The site on the aryl-sulfate sulfotransferase of Methylocystis bryophila poses a problem of mixed chemistry. Its helices set valine and leucine beside polar and charged side chains, and an adjoining loop carries both arginine and glutamate. A binder has to cover the greasy parts without leaving polar groups buried and unpaired.

Target sequence: MEKNLDPGPPQKRSITIAGHKTSVSLEAAFWNVLRQLALDEGSSLAALVAKVDAGRGKANLSSALRVYALERTARAE

Starting nanobody (VHH) sequence: EVQLVESGGGLVQPGGSLRLSCAASGRTSSINAMAWFRQAPGQEREFVAGINLDANLILYADSVRGRFTNSRDNSKNTLYLQMNSLRAEDTAVYYCAAAVNVGIITMRRPEKMDYWGQGTLVTVSS

Folding the sequences together gives this model.
Amino acid sequence: MEKNLDPGPPQKRSITIAGHKTSVSLEAAFWNVLRQLALDEGSSLAALVAKVDAGRGKANLSSALRVYALERTARAE
Amino acid sequence: EVQLVESGGGLVQPGGSLRLSCAASGRTSSINAMAWFRQAPGQEREFVAGINLDANLILYADSVRGRFTNSRDNSKNTLYLQMNSLRAEDTAVYYCAAAVNVGIITMRRPEKMDYWGQGTLVTVSS
Repeated sequence: MEKNLDPGPPQKRSITIAGHKTSVSLEAAFWNVLRQLALDEGSSLAALVAKVDAGRGKANLSSALRVYALERTARAE
Repeated sequence: EVQLVESGGGLVQPGGSLRLSCAASGRTSSINAMAWFRQAPGQEREFVAGINLDANLILYADSVRGRFTNSRDNSKNTLYLQMNSLRAEDTAVYYCAAAVNVGIITMRRPEKMDYWGQGTLVTVSS
């Protein structure tokens, strides 16, 4: 089986949060997961990012989003 | 409209292996998830393993992790379930399912699946 361990470069997106533009850079795999997690929550990607941003405390937003994606994909049913 | 046809079920001894296949046909380009569920007599249908195609993630129920391997061929038309180290509690009818617009968590719920195969029986017995 062909291995694909290359995450590709971070992809920068401008996300509007409460009327303010925020720049977020994440690898494609994380954007793909976050889009699907937004579907699970019945929300937009922007709304999910805003939720994570509001709850991140002192953590860098990109790091908070990566952790969010990891924790949600690791959950059992 | 999508049609799913399972194959590969049968009788096997404990510790044995089986490989299930699910062939998908029709409007398969609209599917964002494919999964295996199973149902033992008197029990509800439960998630076994699946692939969220948009997230490019393979997911497993805890009860099968390390023993079952879910995969898909490069044409995206066939989902496989390699079942190793089979136990009596794995005895069930195994169903292939597909969904158009589900997330990673909701694809584990049978009520969120849009298409179902007819099922293939796996019996693990000495």

All structures and outcomes described here are computed, and none is measured in an experiment. Residues are numbered sequentially along each chain, without an antibody numbering scheme.

At the start, the binder's CDR3 hydrogen bonds to target Asp40, its CDR2 rests against target Val33, Gln36 and Thr73, and its CDR1 hydrogen bonds to Gln36. Each candidate carries one binder mutation and is compared with the incumbent, the best design so far.

## Candidate 1: Val102Phe

Val102Phe, in CDR3, gives a poorer predicted binder. The valine only grazes target Gln36 and Leu39, and with phenylalanine the nanobody cannot be placed reliably. A rigid ring may be too bulky for this edge of the site. The starting design remains the incumbent.

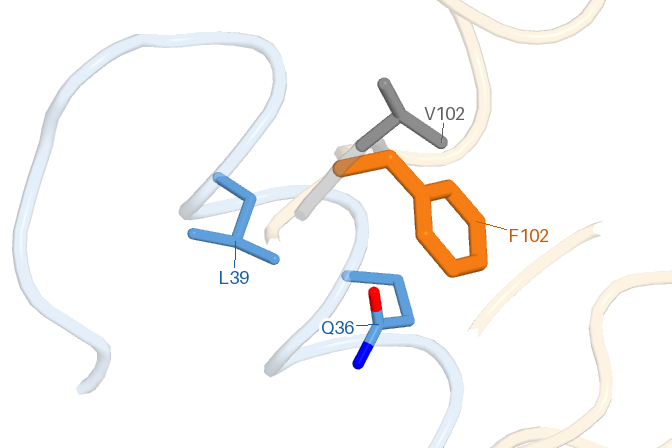
Val102Phe is laid onto the earlier pose near target Gln36 and Leu39, with the old side chain gray, the new one orange and target residues blue. Throughout, dashed lines are the polar contacts of just the one model drawn; only those that persist from model to model count as bonds in the text.

## Candidate 2: Ile104Ser

Ile104Ser, also in CDR3, is expected to hurt. The isoleucine lies against target Val33 and Gln36 while its backbone hydrogen bonds to Asp40. The serine variant has no dependable binding geometry, plausibly because a small polar group cannot replace that nonpolar cover. Isoleucine stays.

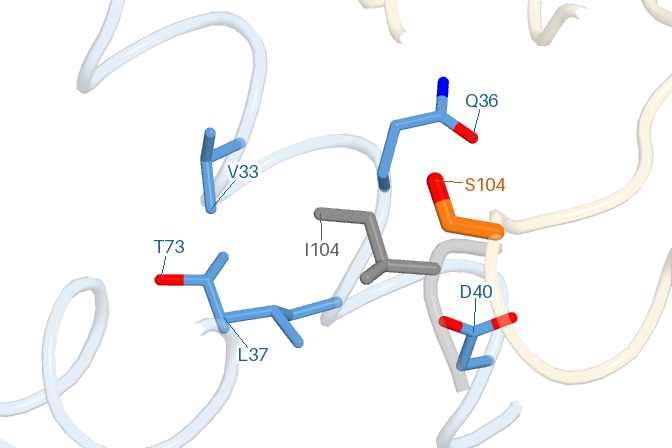
Ile104Ser is shown with target Val33, Gln36, Leu37, Asp40 and Thr73.

## Candidate 3: Val102Ile

With Val102Ile, the modelled interface improves. Like valine, isoleucine only brushes target Gln36 and Leu39. Meanwhile, binder Gly103 loses its backbone hydrogen bond to target Asp40, and binder Thr106 loses its packing there, so the contacts do not explain the gain. This candidate becomes the incumbent.

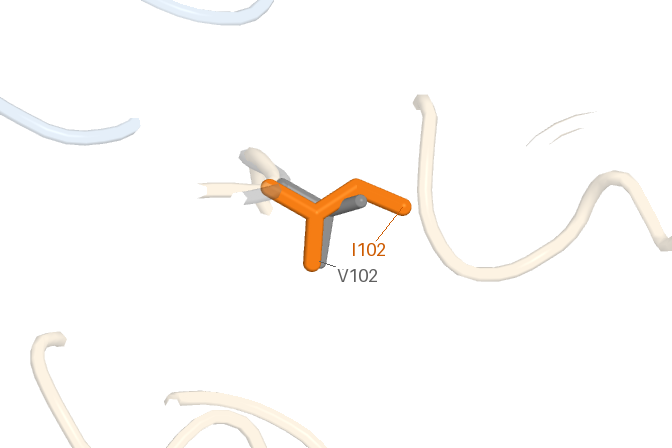
Val102Ile is shown with no target residue close enough to be drawn.

## Candidate 4: Gly103Lys

Gly103Lys, in CDR3, makes a much poorer predicted binder. The glycine sits just within reach of target Gln36, Leu39 and Asp40. Lysine might seem a natural partner for the aspartate, yet the complex becomes uncertain. The loop may need glycine's small size or backbone freedom, and the mutation is dropped.

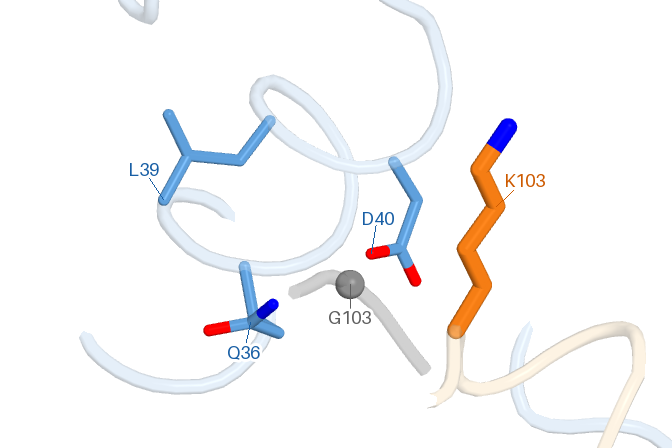
Gly103Lys is shown beside target Gln36, Leu39 and Asp40.

## Candidate 5: Ala55Lys

Ala55Lys, in CDR2, is expected to hurt badly. Alanine's methyl group nestles against target Val33 and Gln36, whereas lysine leaves the binder without a convincing placement. A long, charged chain probably suits this close, partly nonpolar spot poorly. The incumbent stands.

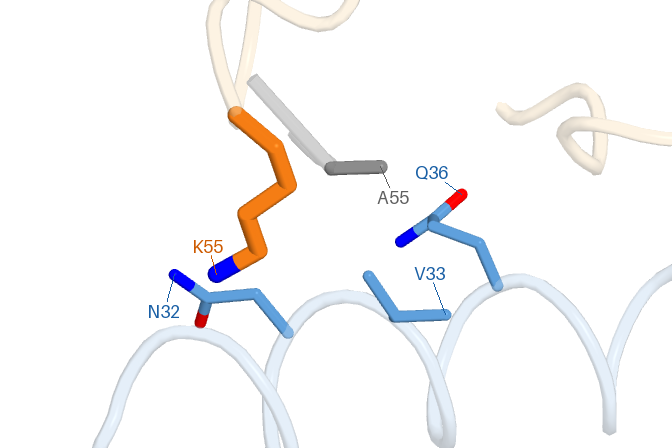
Ala55Lys is laid onto the earlier pose beside target Asn32, Val33 and Gln36.

## Candidate 6: Ile105Trp

Ile105Trp, in CDR3, yields a far better predicted binder. The isoleucine touches target Leu37 and Asp40. Tryptophan gives up Leu37 but keeps both the packing and the backbone hydrogen bond with Asp40, extends to Arg72 and Arg75, and hydrogen bonds to the Arg72 backbone. The indole probably suits this spot because it combines a broad face for arginine side chains with an NH donor.

Elsewhere, binder Leu57 and Leu59 now meet target Ala76, and binder Arg65 forms a salt bridge with target Glu77. The mutation is carried forward.

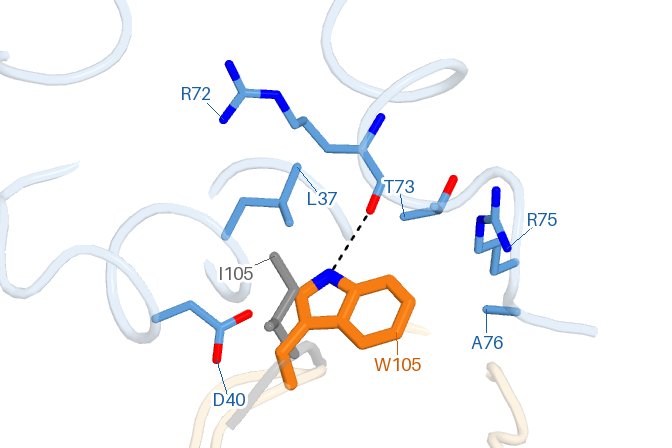
Ile105Trp is shown among target Leu37, Asp40, Arg72, Thr73, Arg75 and Ala76.

## Candidate 7: Ile58Lys

Ile58Lys, in CDR2, leaves the modelled interface about as good as before. Both residues hydrogen bond to target Glu77 backbone to backbone, an interaction that needs no particular side chain. Lysine adds contact with target Met1, to no evident benefit, and is not adopted.

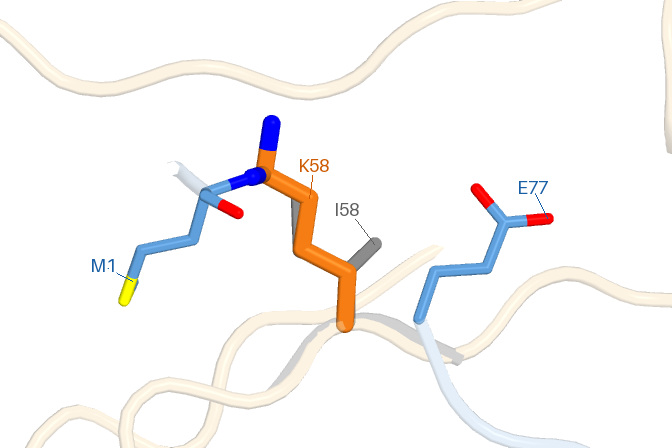
Ile58Lys is shown with target Met1 and Glu77.

## Candidate 8: Asp54Trp

Asp54Trp, in CDR2, is expected to make little difference. Aspartate and tryptophan both lean on target Gln36, and the larger ring finds no new partner. Neither charge nor size appears decisive here, and the incumbent keeps aspartate.

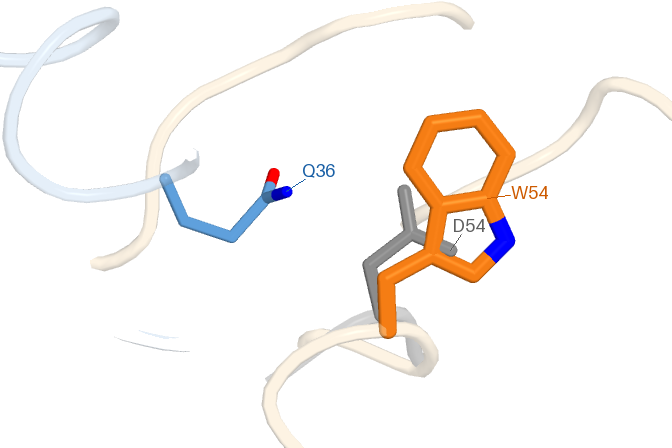
Asp54Trp is shown next to target Gln36.

## Candidate 9: Leu59Phe

With Leu59Phe, in CDR2, the modelled interface deteriorates sharply. Both side chains contact target Ala76, so the contacts alone do not account for the loss. The wider, stiffer ring may crowd the target's loop. The mutation is discarded.

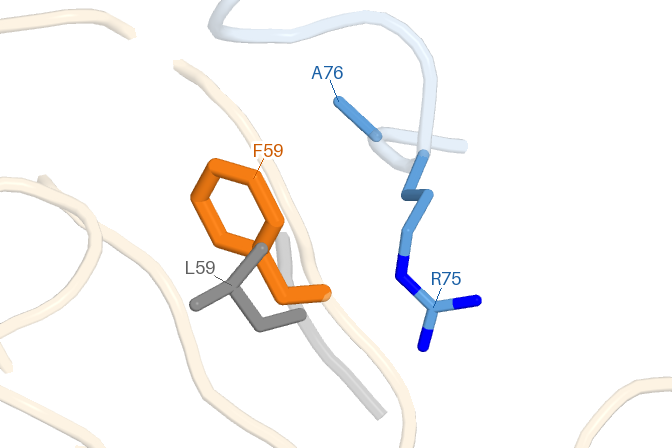
Leu59Phe is shown near target Arg75 and Ala76.

## Candidate 10: Ile58Val

Ile58Val gives neither a better nor a poorer predicted binder. The main-chain hydrogen bond to target Glu77 persists, and the carbon removed seems to contribute little. The incumbent is unchanged.

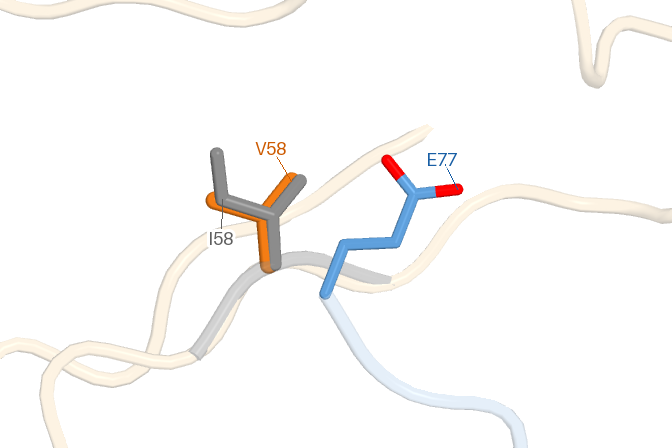
Ile58Val is shown beside target Glu77.

## Candidate 11: Ile58Tyr

Ile58Tyr is expected to hurt. The backbone hydrogen bond to target Glu77 disappears, leaving only glancing contact with Ala76 and Glu77. Binder Trp105 gains contact with target Ala76, apparently too little to compensate. The aromatic ring may shift the backbone out of position, and it is not kept.

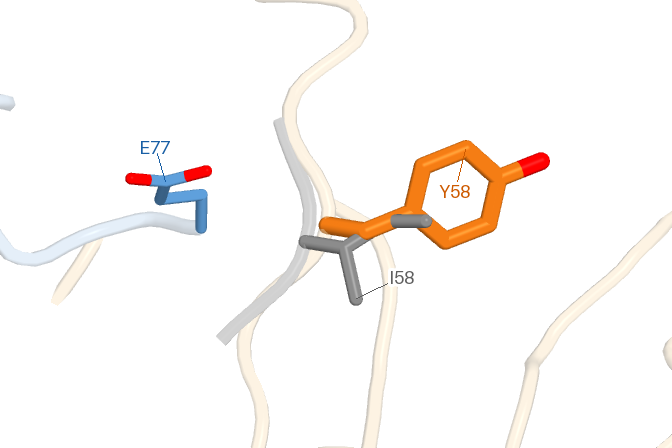
Ile58Tyr is shown beside target Glu77.

## Candidate 12: Ile58Thr

Under Ile58Thr, the modelled interface holds steady. Threonine is branched like isoleucine but polar, and it preserves the backbone pairing with target Glu77. That bond seems to matter more than the side chain's polarity. Isoleucine remains.

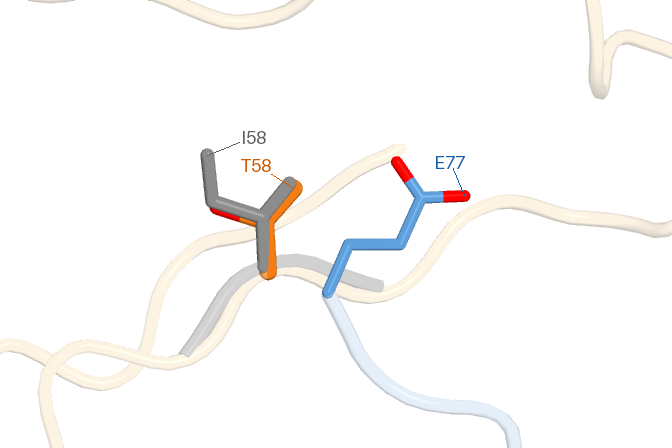
Ile58Thr is shown beside target Glu77.

## Candidate 13: Leu59Val

Leu59Val produces a better predicted binder. The shorter side chain draws back from target Ala76 until it hardly reaches it, while binder Trp105 gains contact with target Thr73 and Ala76. Less bulk may let the target's loop settle against the indole, which would also fit the loss with phenylalanine. This is the new incumbent.

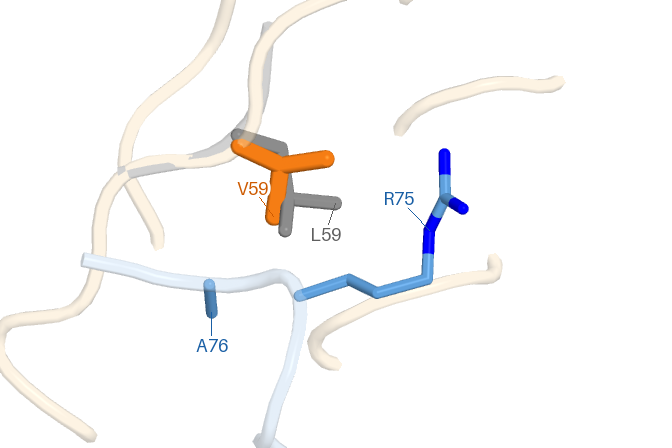
Leu59Val is shown near target Arg75 and Ala76.

## Candidate 14: Ile58Lys

Ile58Lys, now alongside Val59, is again expected to be neutral. The backbone hydrogen bond to target Glu77 survives, but the lysine forms no salt bridge with it and this time does not contact Met1. The incumbent retains isoleucine.

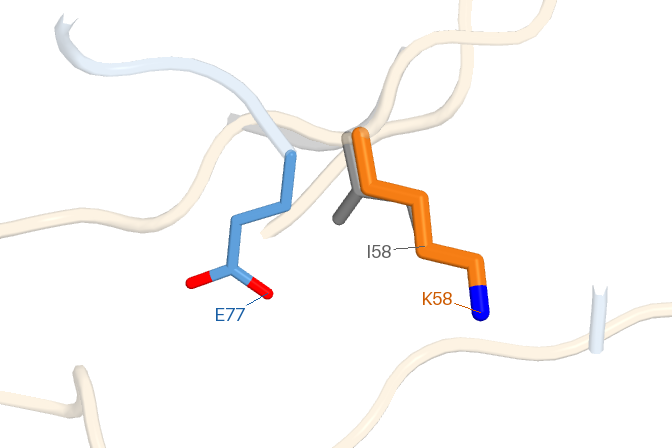
Ile58Lys is shown with target Glu77.

## Candidate 15: Asn101Tyr

Asn101Tyr, in CDR3, results in a far poorer predicted binder. Asparagine rests against target Leu39. Although an aromatic ring could in principle pair well with leucine, no trustworthy arrangement of the complex emerges. Tyrosine may be too large or may distort the loop, and asparagine stays.

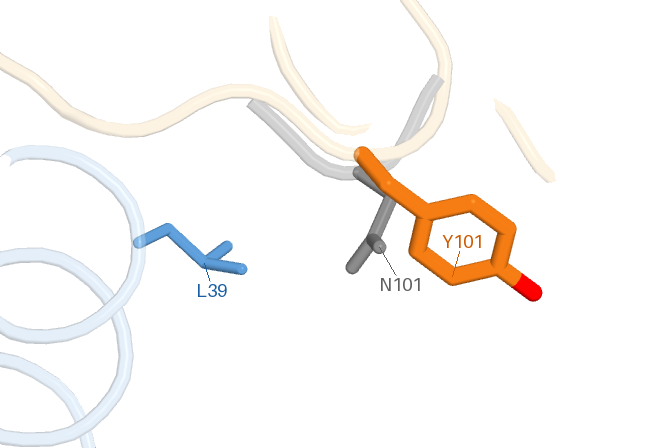
Asn101Tyr is laid onto the earlier pose near target Leu39.

## Candidate 16: Ala55Ser

Ala55Ser makes the modelled interface deteriorate severely. Serine loses alanine's contact with target Val33 and only skims Gln36. Binder Asn52 gains a hydrogen bond to target Gln36, and binder Asp54 trades its packing on Gln36 for a salt bridge with target Arg35, but binder Ile104 loses target Leu37.

The new polar pairs apparently cannot repay the lost packing. Taken with the lysine result, this suggests that position 55 needs to be both small and nonpolar. Alanine is retained.

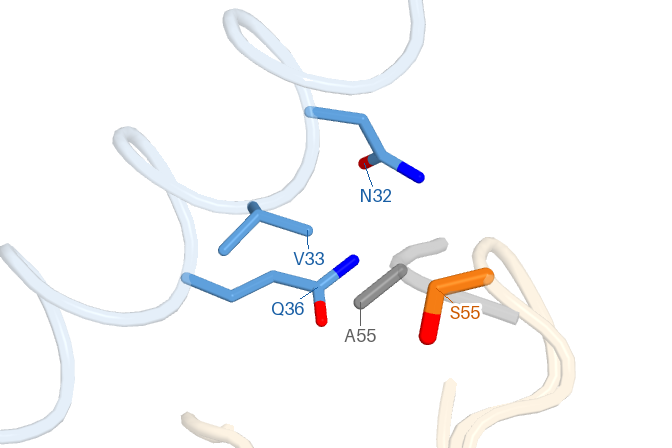
Ala55Ser is shown with target Asn32, Val33 and Gln36.

## Candidate 17: Gly103Glu

Gly103Glu is expected to hurt greatly. Glycine's faint contacts with target Gln36, Leu39 and Asp40 give way to an unresolved binding mode. Repulsion from Asp40 could contribute, but lysine fares badly too, so limited room or backbone strain is the likelier shared cause. Glycine stays.

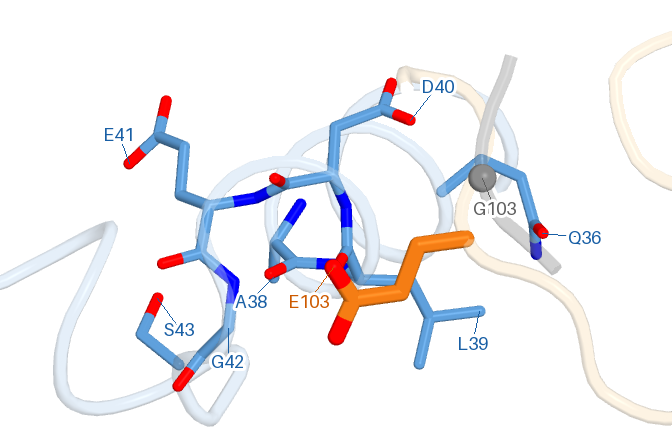
Gly103Glu is laid onto the earlier pose near target Gln36, Leu39, Asp40 and neighbouring residues.

The best design overall is candidate 13, which combines Val102Ile, Ile105Trp and Leu59Val. It is a far better predicted binder than the starting nanobody, and its interface is modelled with confidence.

Final sequence: EVQLVESGGGLVQPGGSLRLSCAASGRTSSINAMAWFRQAPGQEREFVAGINLDANLIVYADSVRGRFTNSRDNSKNTLYLQMNSLRAEDTAVYYCAAAVNIGIWTMRRPEKMDYWGQGTLVTVSS

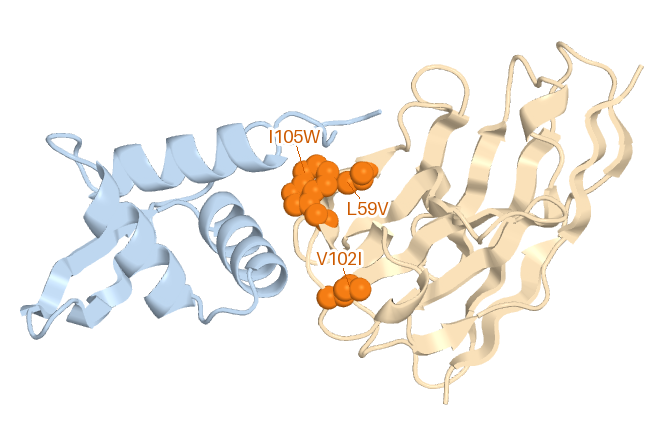
The final complex is shown with the target pale blue, the binder pale orange and the side chains that differ from the start as orange spheres.

On the target's helices, the predictions favor a CDR3 that holds Asp40 through the backbones of binder Ile104, Trp105 and Thr106. They favor a nonpolar side chain at binder position 104, against target Gln36 and Leu37, and tryptophan at 105, reaching from Asp40 to Arg72, Thr73, Arg75 and Ala76. Nearby, they prefer alanine at binder position 55 against target Val33, asparagine at 101 against target Leu39, isoleucine at 102 and glycine at 103.

On the target's loop, they favor compact valine at binder position 59 and a residue at 58 that preserves the backbone bond to Glu77, as isoleucine, valine, threonine and lysine all do. Binder Asp62 and Arg65, in the framework, add salt bridges to target Arg75 and Glu77 respectively, though neither is tested by mutation.

The predictions argue against aromatic rings at binder positions 58, 59, 101 and 102, against long charged side chains at 55 and 103, and against serine at 55 or 104. Added bulk pays off most where it finds both new surface and a hydrogen-bond partner.